Interviewer: The target is the endoribonuclease YbeY from Actinomycetota: MNVFLADEQSSPVDVSEIIPLAEHVMRMEQLPEESEVAIVLIDNAEMARYNELYMGKEGPTDVLSFPIEDGRPGEPPQRDPEGPPVNLGDIFIAPDVVRANAERSGTDFQGELALMVVHGMLHLLGWDHQGDADAERMEARERDLLAVVGRTRP

The starting design is an 89-residue minibinder: MSKKLREILRKYHHDVMSLIQEPVVDLQLLFNIIEEFIEVGIKALKEEGKPEKNIQFLKDTLAALRASGKDEKLMRKLYLDAFVVVFIN

Co-folded model of the target and the binder:
């Protein structure tokens, strides 16, 4: 498993859990051994630019996911033996949005950050939360994935 | 986009992400790979019949890259802009 972590923002963030958590998600979702994902930390101004470009919405959000593979829950992409490794795509996280949300909710910032990693990766794998049933299934999977690393869903 | 172009763009994405993980980044190599990513990305969007605004965005990004003076922070930002437009539109 290859997890790329790029910190493109200036606020201090303890990132020590991010790569192990992402590797755990990829193993639990049964991805091929050489599978790749990129996680990029960006400031609020950059997140606002991408949120407008991608969603047509003003202001920053906590996480955006940019899938490269077409996946479905429980149906991990398979590597073409003659092609490059499976690449799930990229997750962009705005840690300062996540921090502000945690402060407003009275929750732990590192726990919220862990949720953003898991949440963003499930989106790359084709999970969604548009309907109530889909949201409930995704939240249940998030709880299961977080629990293995000793966390709850904030 | 064709399967061949998508695989080329994935390889360039891997190469960029690998380079920026290095303690010392080869700025000329980073520039060359990002330039190629954007050029191939423009070709891919044209073949798919994507909106001209998306193609023009990549052309503007390419021009900004060529004017960047190979500043690492600016090149990394321009790459992320290009990546977003290539893979999600």
């Amino acid at each position: 498993m290859n997890v790329f972590l790029a910190d493109e923002q200036s606020s201090p963030v303890d990132v020590s859990e991010i790569i192990p958590l992402a590797e755990h998600v990829m193993r639990m979702e049964q991805l091929p051994e050489e599978s790749e994902v990129a996680i990029v930390l960006i400031d609020n101004a950059e997140m606002a630019r991408y949120n407008e470009l991608y969603m047509g919405k003003e202001g920053p959000t906590d996480v955006l996911s940019f899938p490269i593979e077409d996946g479905r829950p429980g149906e991990p992409p398979q590597r073409d033996p003659e092609g490059p490794p499976v690449n799930l795509g990229d997750i962009f996280i705005a840690p300062d949005v996540v921090r502000a949300n945690a402060e407003r909710s009275g929750t732990d910032f590192q726990g919220e950050l862990a949720l953003m990693v898991v949440h963003g990766m499930l989106h790359l794998l084709g999970w969604d939360h548009q309907g109530d049933a889909d949201a409930e299934r995704m939240e249940a999977r998030e709880r299961d994935l977080l629990a293995v690393v000793g966390r709850t869903r904030p | 986009m064709s399967k061949k172009l998508r695989e080329i763009l994935r390889k360039y994405h891997h190469d960029v992400m690998s380079l920026i993980q290095e303690p010392v980044v080869d700025l000329q190599l980073l520039f060359n790979i990002i330039e190629e990513f954007i050029e191939v990305g423009i070709k891919a969007l044209k073949e798919e019949g994507k909106p001209e605004k998306n193609i023009q965005f990549l052309k503007d990004t390419l021009a900004a890259l060529r004017a960047s003076g190979k500043d690492e922070k600016l090149m990394r930002k321009l790459y992320l802009d290009a990546f977003v437009v290539v893979f999600i539109n």

Where do they meet?

Designer: Mainly along the binder's first and fourth helices. The first runs past the target's Phe4, Glu36, Ile68 and Asp90. The fourth lies against its Val40, Tyr50, Tyr54, Phe66 and Phe92, with Glu8 and Arg49 nearby. All structures and binding changes here are computed, not measured.

Interviewer: The first step mutates the binder's Ile88 to Lys. Would it bind more weakly than the starting design, or more strongly?

Designer: Probably neither; the predictions are roughly equal. Ile88, in the fourth helix, rests on the target's Tyr54. Lysine keeps that contact and hydrogen-bonds to the backbone of Leu53, without apparent benefit. The starting design remains the current lead.

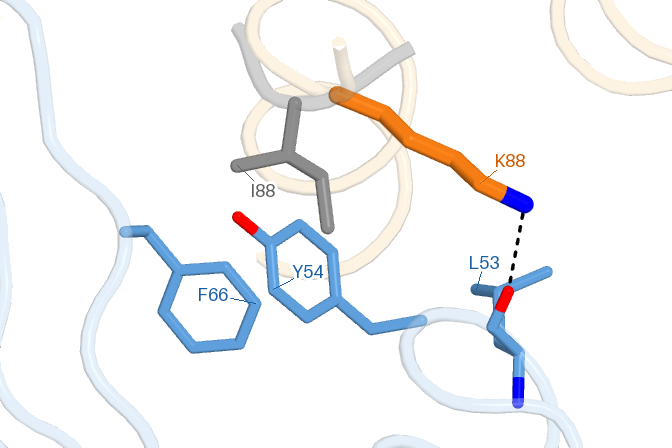
Ile88 to Lys beside Leu53, Tyr54 and Phe66, with the old side chain gray, the new one orange and target residues blue. These views use one predicted model apiece and draw its polar contacts as dashes; the text follows the consensus of the predictions, so the two can differ.

Interviewer: Does Arg76 to Glu bind less or more avidly than the current lead?

Designer: Far less avidly, by prediction. This fourth-helix arginine forms a salt bridge with the target's Glu8. Glutamate puts two negative charges together instead, which likely explains much of the loss. The binder's Phe83 also loses touch with the target's Phe66.

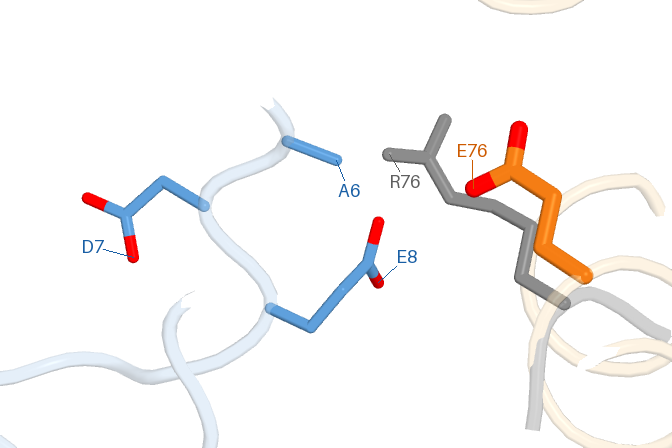
Arg76 to Glu near the target's Ala6, Asp7 and Glu8.

Interviewer: How would you classify Phe83 to Tyr?

Designer: As strongly affinity-reducing in the model. Phe83, on the same helix, sits against the target's Phe66, Ile68 and Asp90. Tyrosine hydrogen-bonds to Asp90 but leaves the other two, and the binder's Val84 and Phe87 also lose hydrophobic contacts. Accommodating the hydroxyl seems to disrupt the surrounding packing.

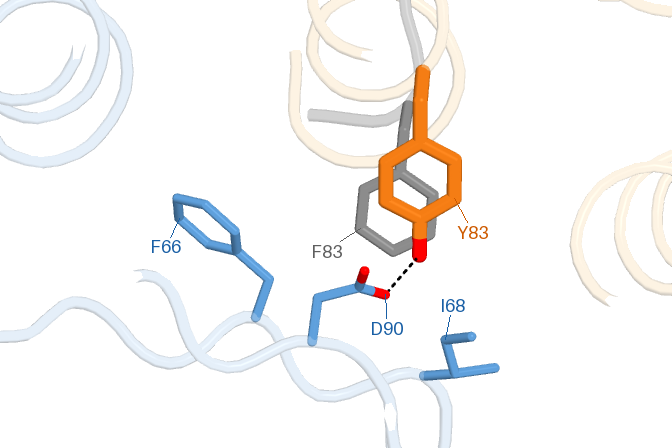
Phe83 to Tyr with the target's Phe66, Ile68 and Asp90.

Interviewer: Would Glu7 to Leu hurt binding?

Designer: Yes, it's predicted to. Glu7, in the first helix, touches the target's Pro84 and lies near its negative Asp80. Leucine keeps the proline contact and removes the like-charge pairing, but the binder's Lys3 loses its salt bridge to Asp80, a possible cost.

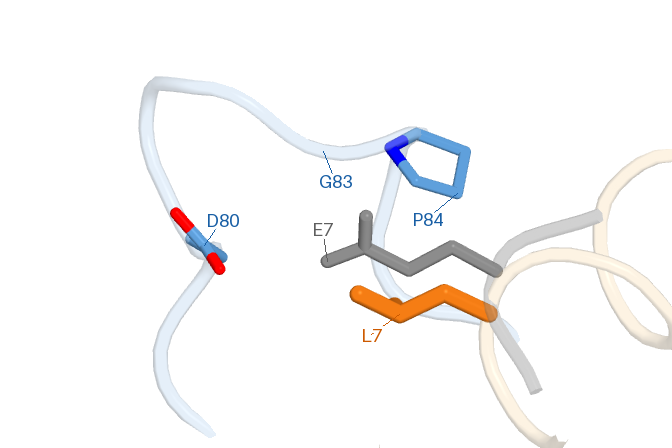
Glu7 to Leu near the target's Asp80, Gly83 and Pro84.

Interviewer: Is Ile20 to Thr weaker or stronger?

Designer: Weaker, most likely. This first-helix isoleucine only grazes the target's Ala6 and Glu8, and threonine makes no lasting contact. Such marginal contacts hardly explain the drop; threonine's poorer fit to helices might contribute.

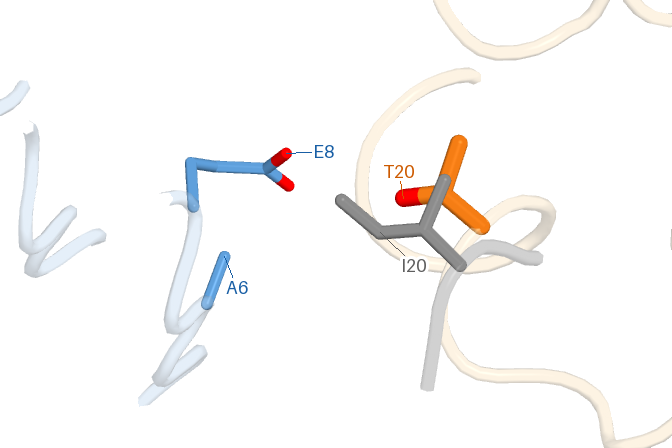
Ile20 to Thr near the target's Ala6 and Glu8.

Interviewer: Does Glu7 to Arg bind less or more avidly?

Designer: Less avidly, the model says. Arginine keeps the Pro84 contact and turns repulsion from the target's Asp80 into a salt bridge. Yet the binder's Lys3 again loses its own bridge there. Both replacements share that loss, though this doesn't prove it is the cause.

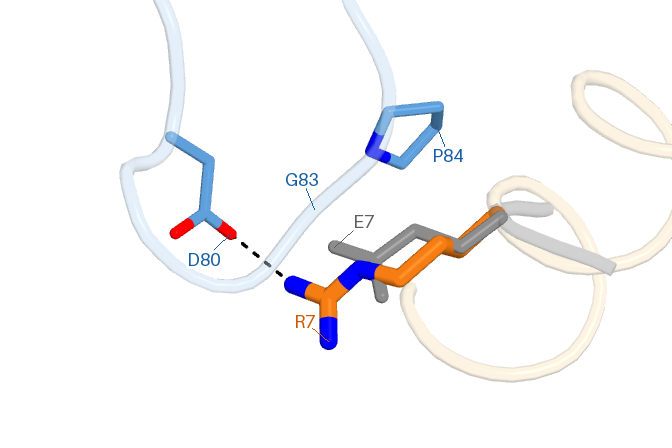
Glu7 to Arg near the target's Asp80, Gly83 and Pro84.

Interviewer: Where does Val84 to Leu fall?

Designer: It is predicted to reduce affinity. Val84, in the fourth helix, nestles among the target's Tyr50, Phe66 and Phe92. Leucine also reaches Tyr54, but the binder's Phe83 comes off Phe66 and its Phe87 off Ile68. The extra bulk may displace those neighbors.

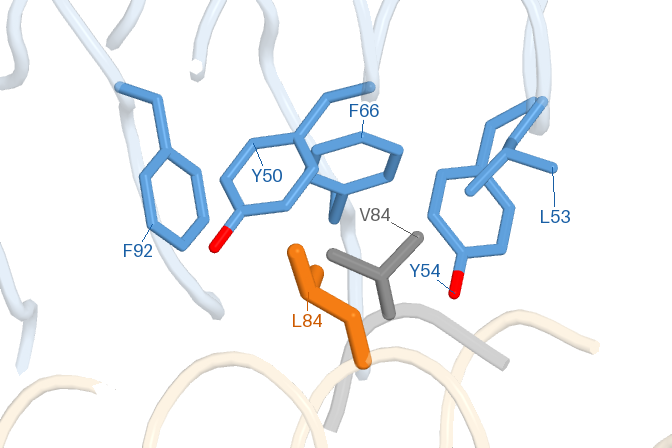
Val84 to Leu among the target's Tyr50, Leu53, Tyr54, Phe66 and Phe92.

Interviewer: Would Ser18 to Asn do any harm?

Designer: Yes, binding is expected to suffer. Serine, in the first helix, just brushes the target's Phe4, whereas asparagine packs against it. The contacts don't account for this result.

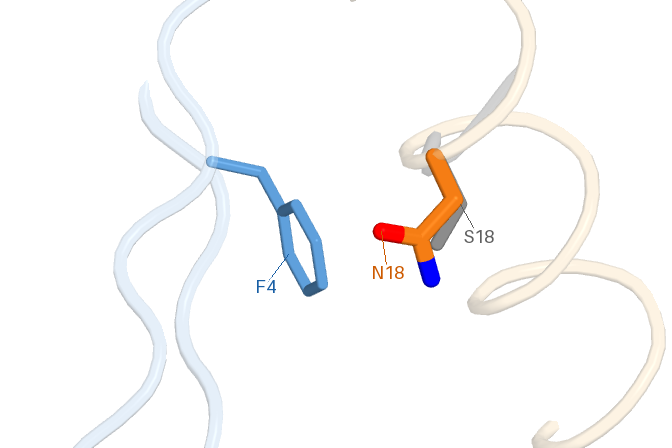
Ser18 to Asn beside the target's Phe4.

Interviewer: Would Gln21 to Ser weaken or strengthen binding?

Designer: Probably neither. At this first-helix position, both side chains hydrogen-bond to the backbone of the target's Leu5, which may be why they are interchangeable. The binder's Ile20 also settles against the target's Ala6. The starting design is still the current lead.

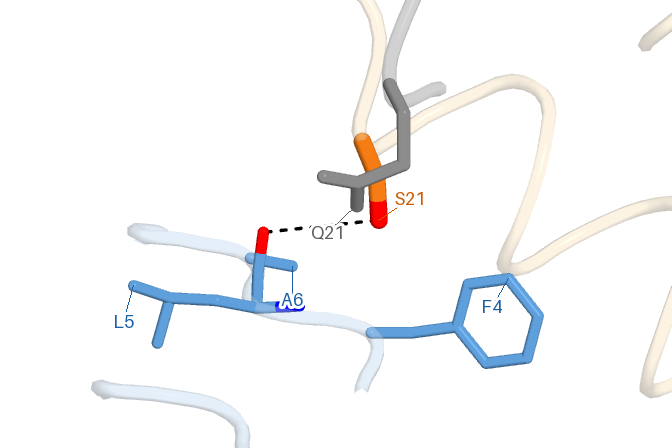
Gln21 to Ser near the target's Phe4, Leu5 and Ala6.

Interviewer: Is Leu80 to Phe a less or more avid binder?

Designer: More avid, by prediction. This fourth-helix leucine contacts the target's Val40 and Phe92; phenylalanine keeps both and reaches Glu8. The binder's Phe83, His13 and His14 gain packing against the target's Phe92, Asp90 and Phe4, respectively, while its Lys3 and Glu7 disengage. The ring seems to fill the hydrophobic patch better. This becomes the current lead.

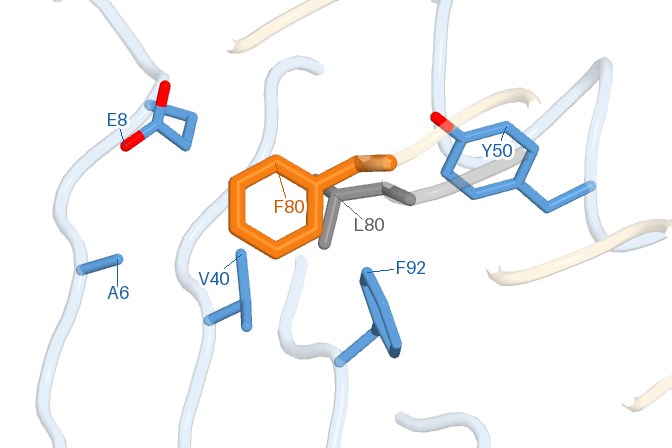
Leu80 to Phe among the target's Ala6, Glu8, Val40, Tyr50 and Phe92.

Interviewer: With Phe80 in place, how do you classify His13 to Asn?

Designer: Neutral in the model. His13, in the first helix, touches and hydrogen-bonds to the target's Asp90. Asparagine keeps the bond but leans on Ile68. The binder's Lys3 and Arg6 gain salt bridges to the target's Asp80 and Asp70, while its His14 leaves Phe4. These shifts may cancel, and the current lead stands.

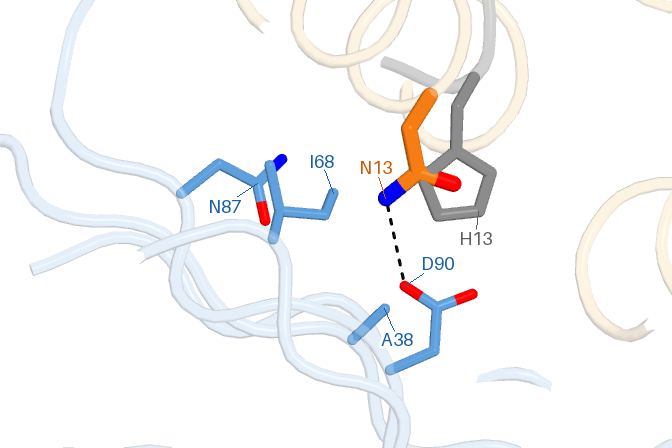
His13 to Asn near the target's Ala38, Ile68, Asn87 and Asp90.

Interviewer: Would Arg76 to His hurt?

Designer: Yes, it's predicted to. Histidine still touches the target's Glu8, but offers a hydrogen bond in place of the salt bridge, and the binder's His13 and Ile88 lose some packing. Together with the glutamate result, this suggests that position 76 needs positive charge.

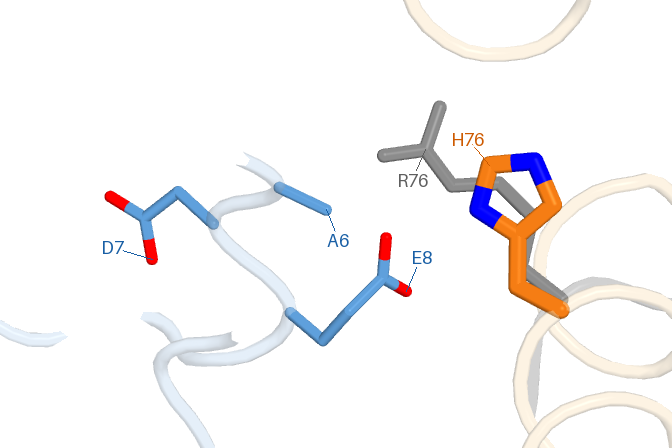
Arg76 to His near the target's Ala6, Asp7 and Glu8.

Interviewer: Is Ile88 to Val weaker or stronger?

Designer: Most likely about equal. In the current lead, isoleucine touches the target's Leu53 and Tyr54; the shorter valine keeps only Tyr54. As with lysine, that contact seems sufficient. Isoleucine stays.

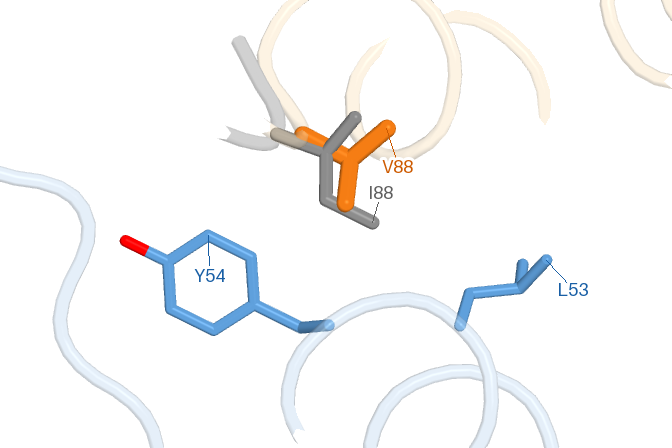
Ile88 to Val beside the target's Leu53 and Tyr54.

Interviewer: Does Phe87 to Asn bind less or more avidly?

Designer: More avidly, according to the model. In the current lead, this fourth-helix ring scarcely reaches the target's Phe66. Asparagine packs against it, and the binder's Phe57, in the third helix, regains contact with the target's Leu53. A smaller polar residue may sit more comfortably here. The mutation joins Phe80 in the current lead.

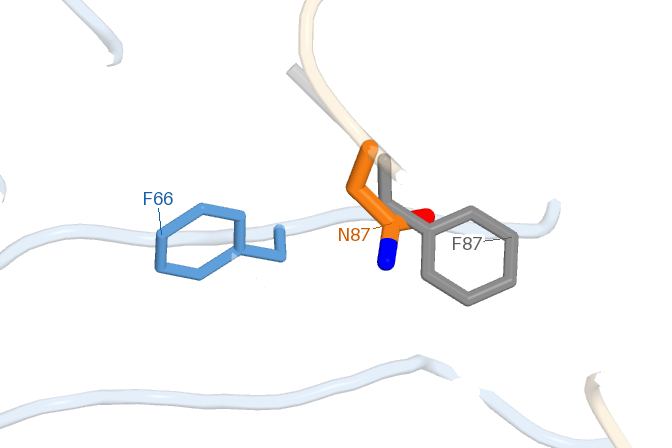
Phe87 to Asn beside the target's Phe66.

Interviewer: How would you classify His13 to Asp?

Designer: Affinity-enhancing, by prediction. Aspartate gives up the hydrogen bond to the target's Asp90, brings a like charge near it, and packs on Ile68. The binder's Arg6 now packs on Ile68 too, hydrogen-bonds to its backbone and forms a salt bridge with the target's Asp70, while the binder's Arg10 and His14 lose some packing. Asparagine also gave the Ile68 contact and Asp70 bridge without benefit, so Arg6's fuller engagement may be the difference. The mutation is kept.

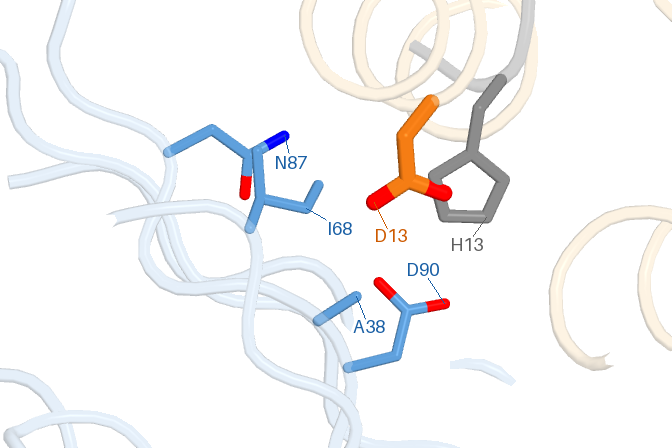
His13 to Asp near the target's Ala38, Ile68, Asn87 and Asp90.

Interviewer: Which design comes out best overall?

Designer: The one combining Leu80 to Phe, Phe87 to Asn and His13 to Asp. It is predicted to bind far better than the start, with a confidently modelled interface in which its Asn87 also hydrogen-bonds to the backbone of the target's Pro67. Its sequence is: MSKKLREILRKYDHDVMSLIQEPVVDLQLLFNIIEEFIEVGIKALKEEGKPEKNIQFLKDTLAALRASGKDEKLMRKLYFDAFVVVNIN

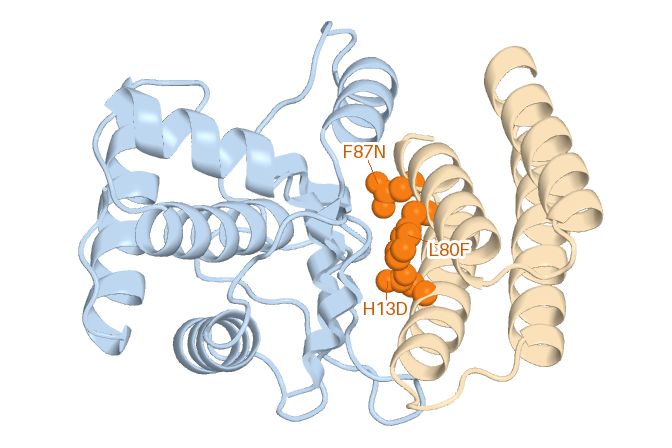
The final complex, with the target pale blue, the binder pale orange and the changed side chains as orange spheres.

Interviewer: So what does this target want from a binder?

Designer: The predictions favor a closely fitted hydrophobic center on the binder's fourth helix: phenylalanine at 80 and 83 and compact valine at 84, covering the target's Val40, Tyr50, Phe66, Ile68 and Phe92. Around it, they favor arginine at 76 facing the target's Glu8, asparagine at 87, and aspartate at 13, with the binder's Arg6 engaging the Ile68 to Asp70 loop. Positions 21 and 88 tolerate the replacements tried.

They disfavor removing the positive charge at 76, adding a hydroxyl at 83 or enlarging 84, and they prefer the original Glu7, Ser18 and Ile20, for less clear reasons. A new hydrogen bond or salt bridge is worth judging by what the neighboring residues lose.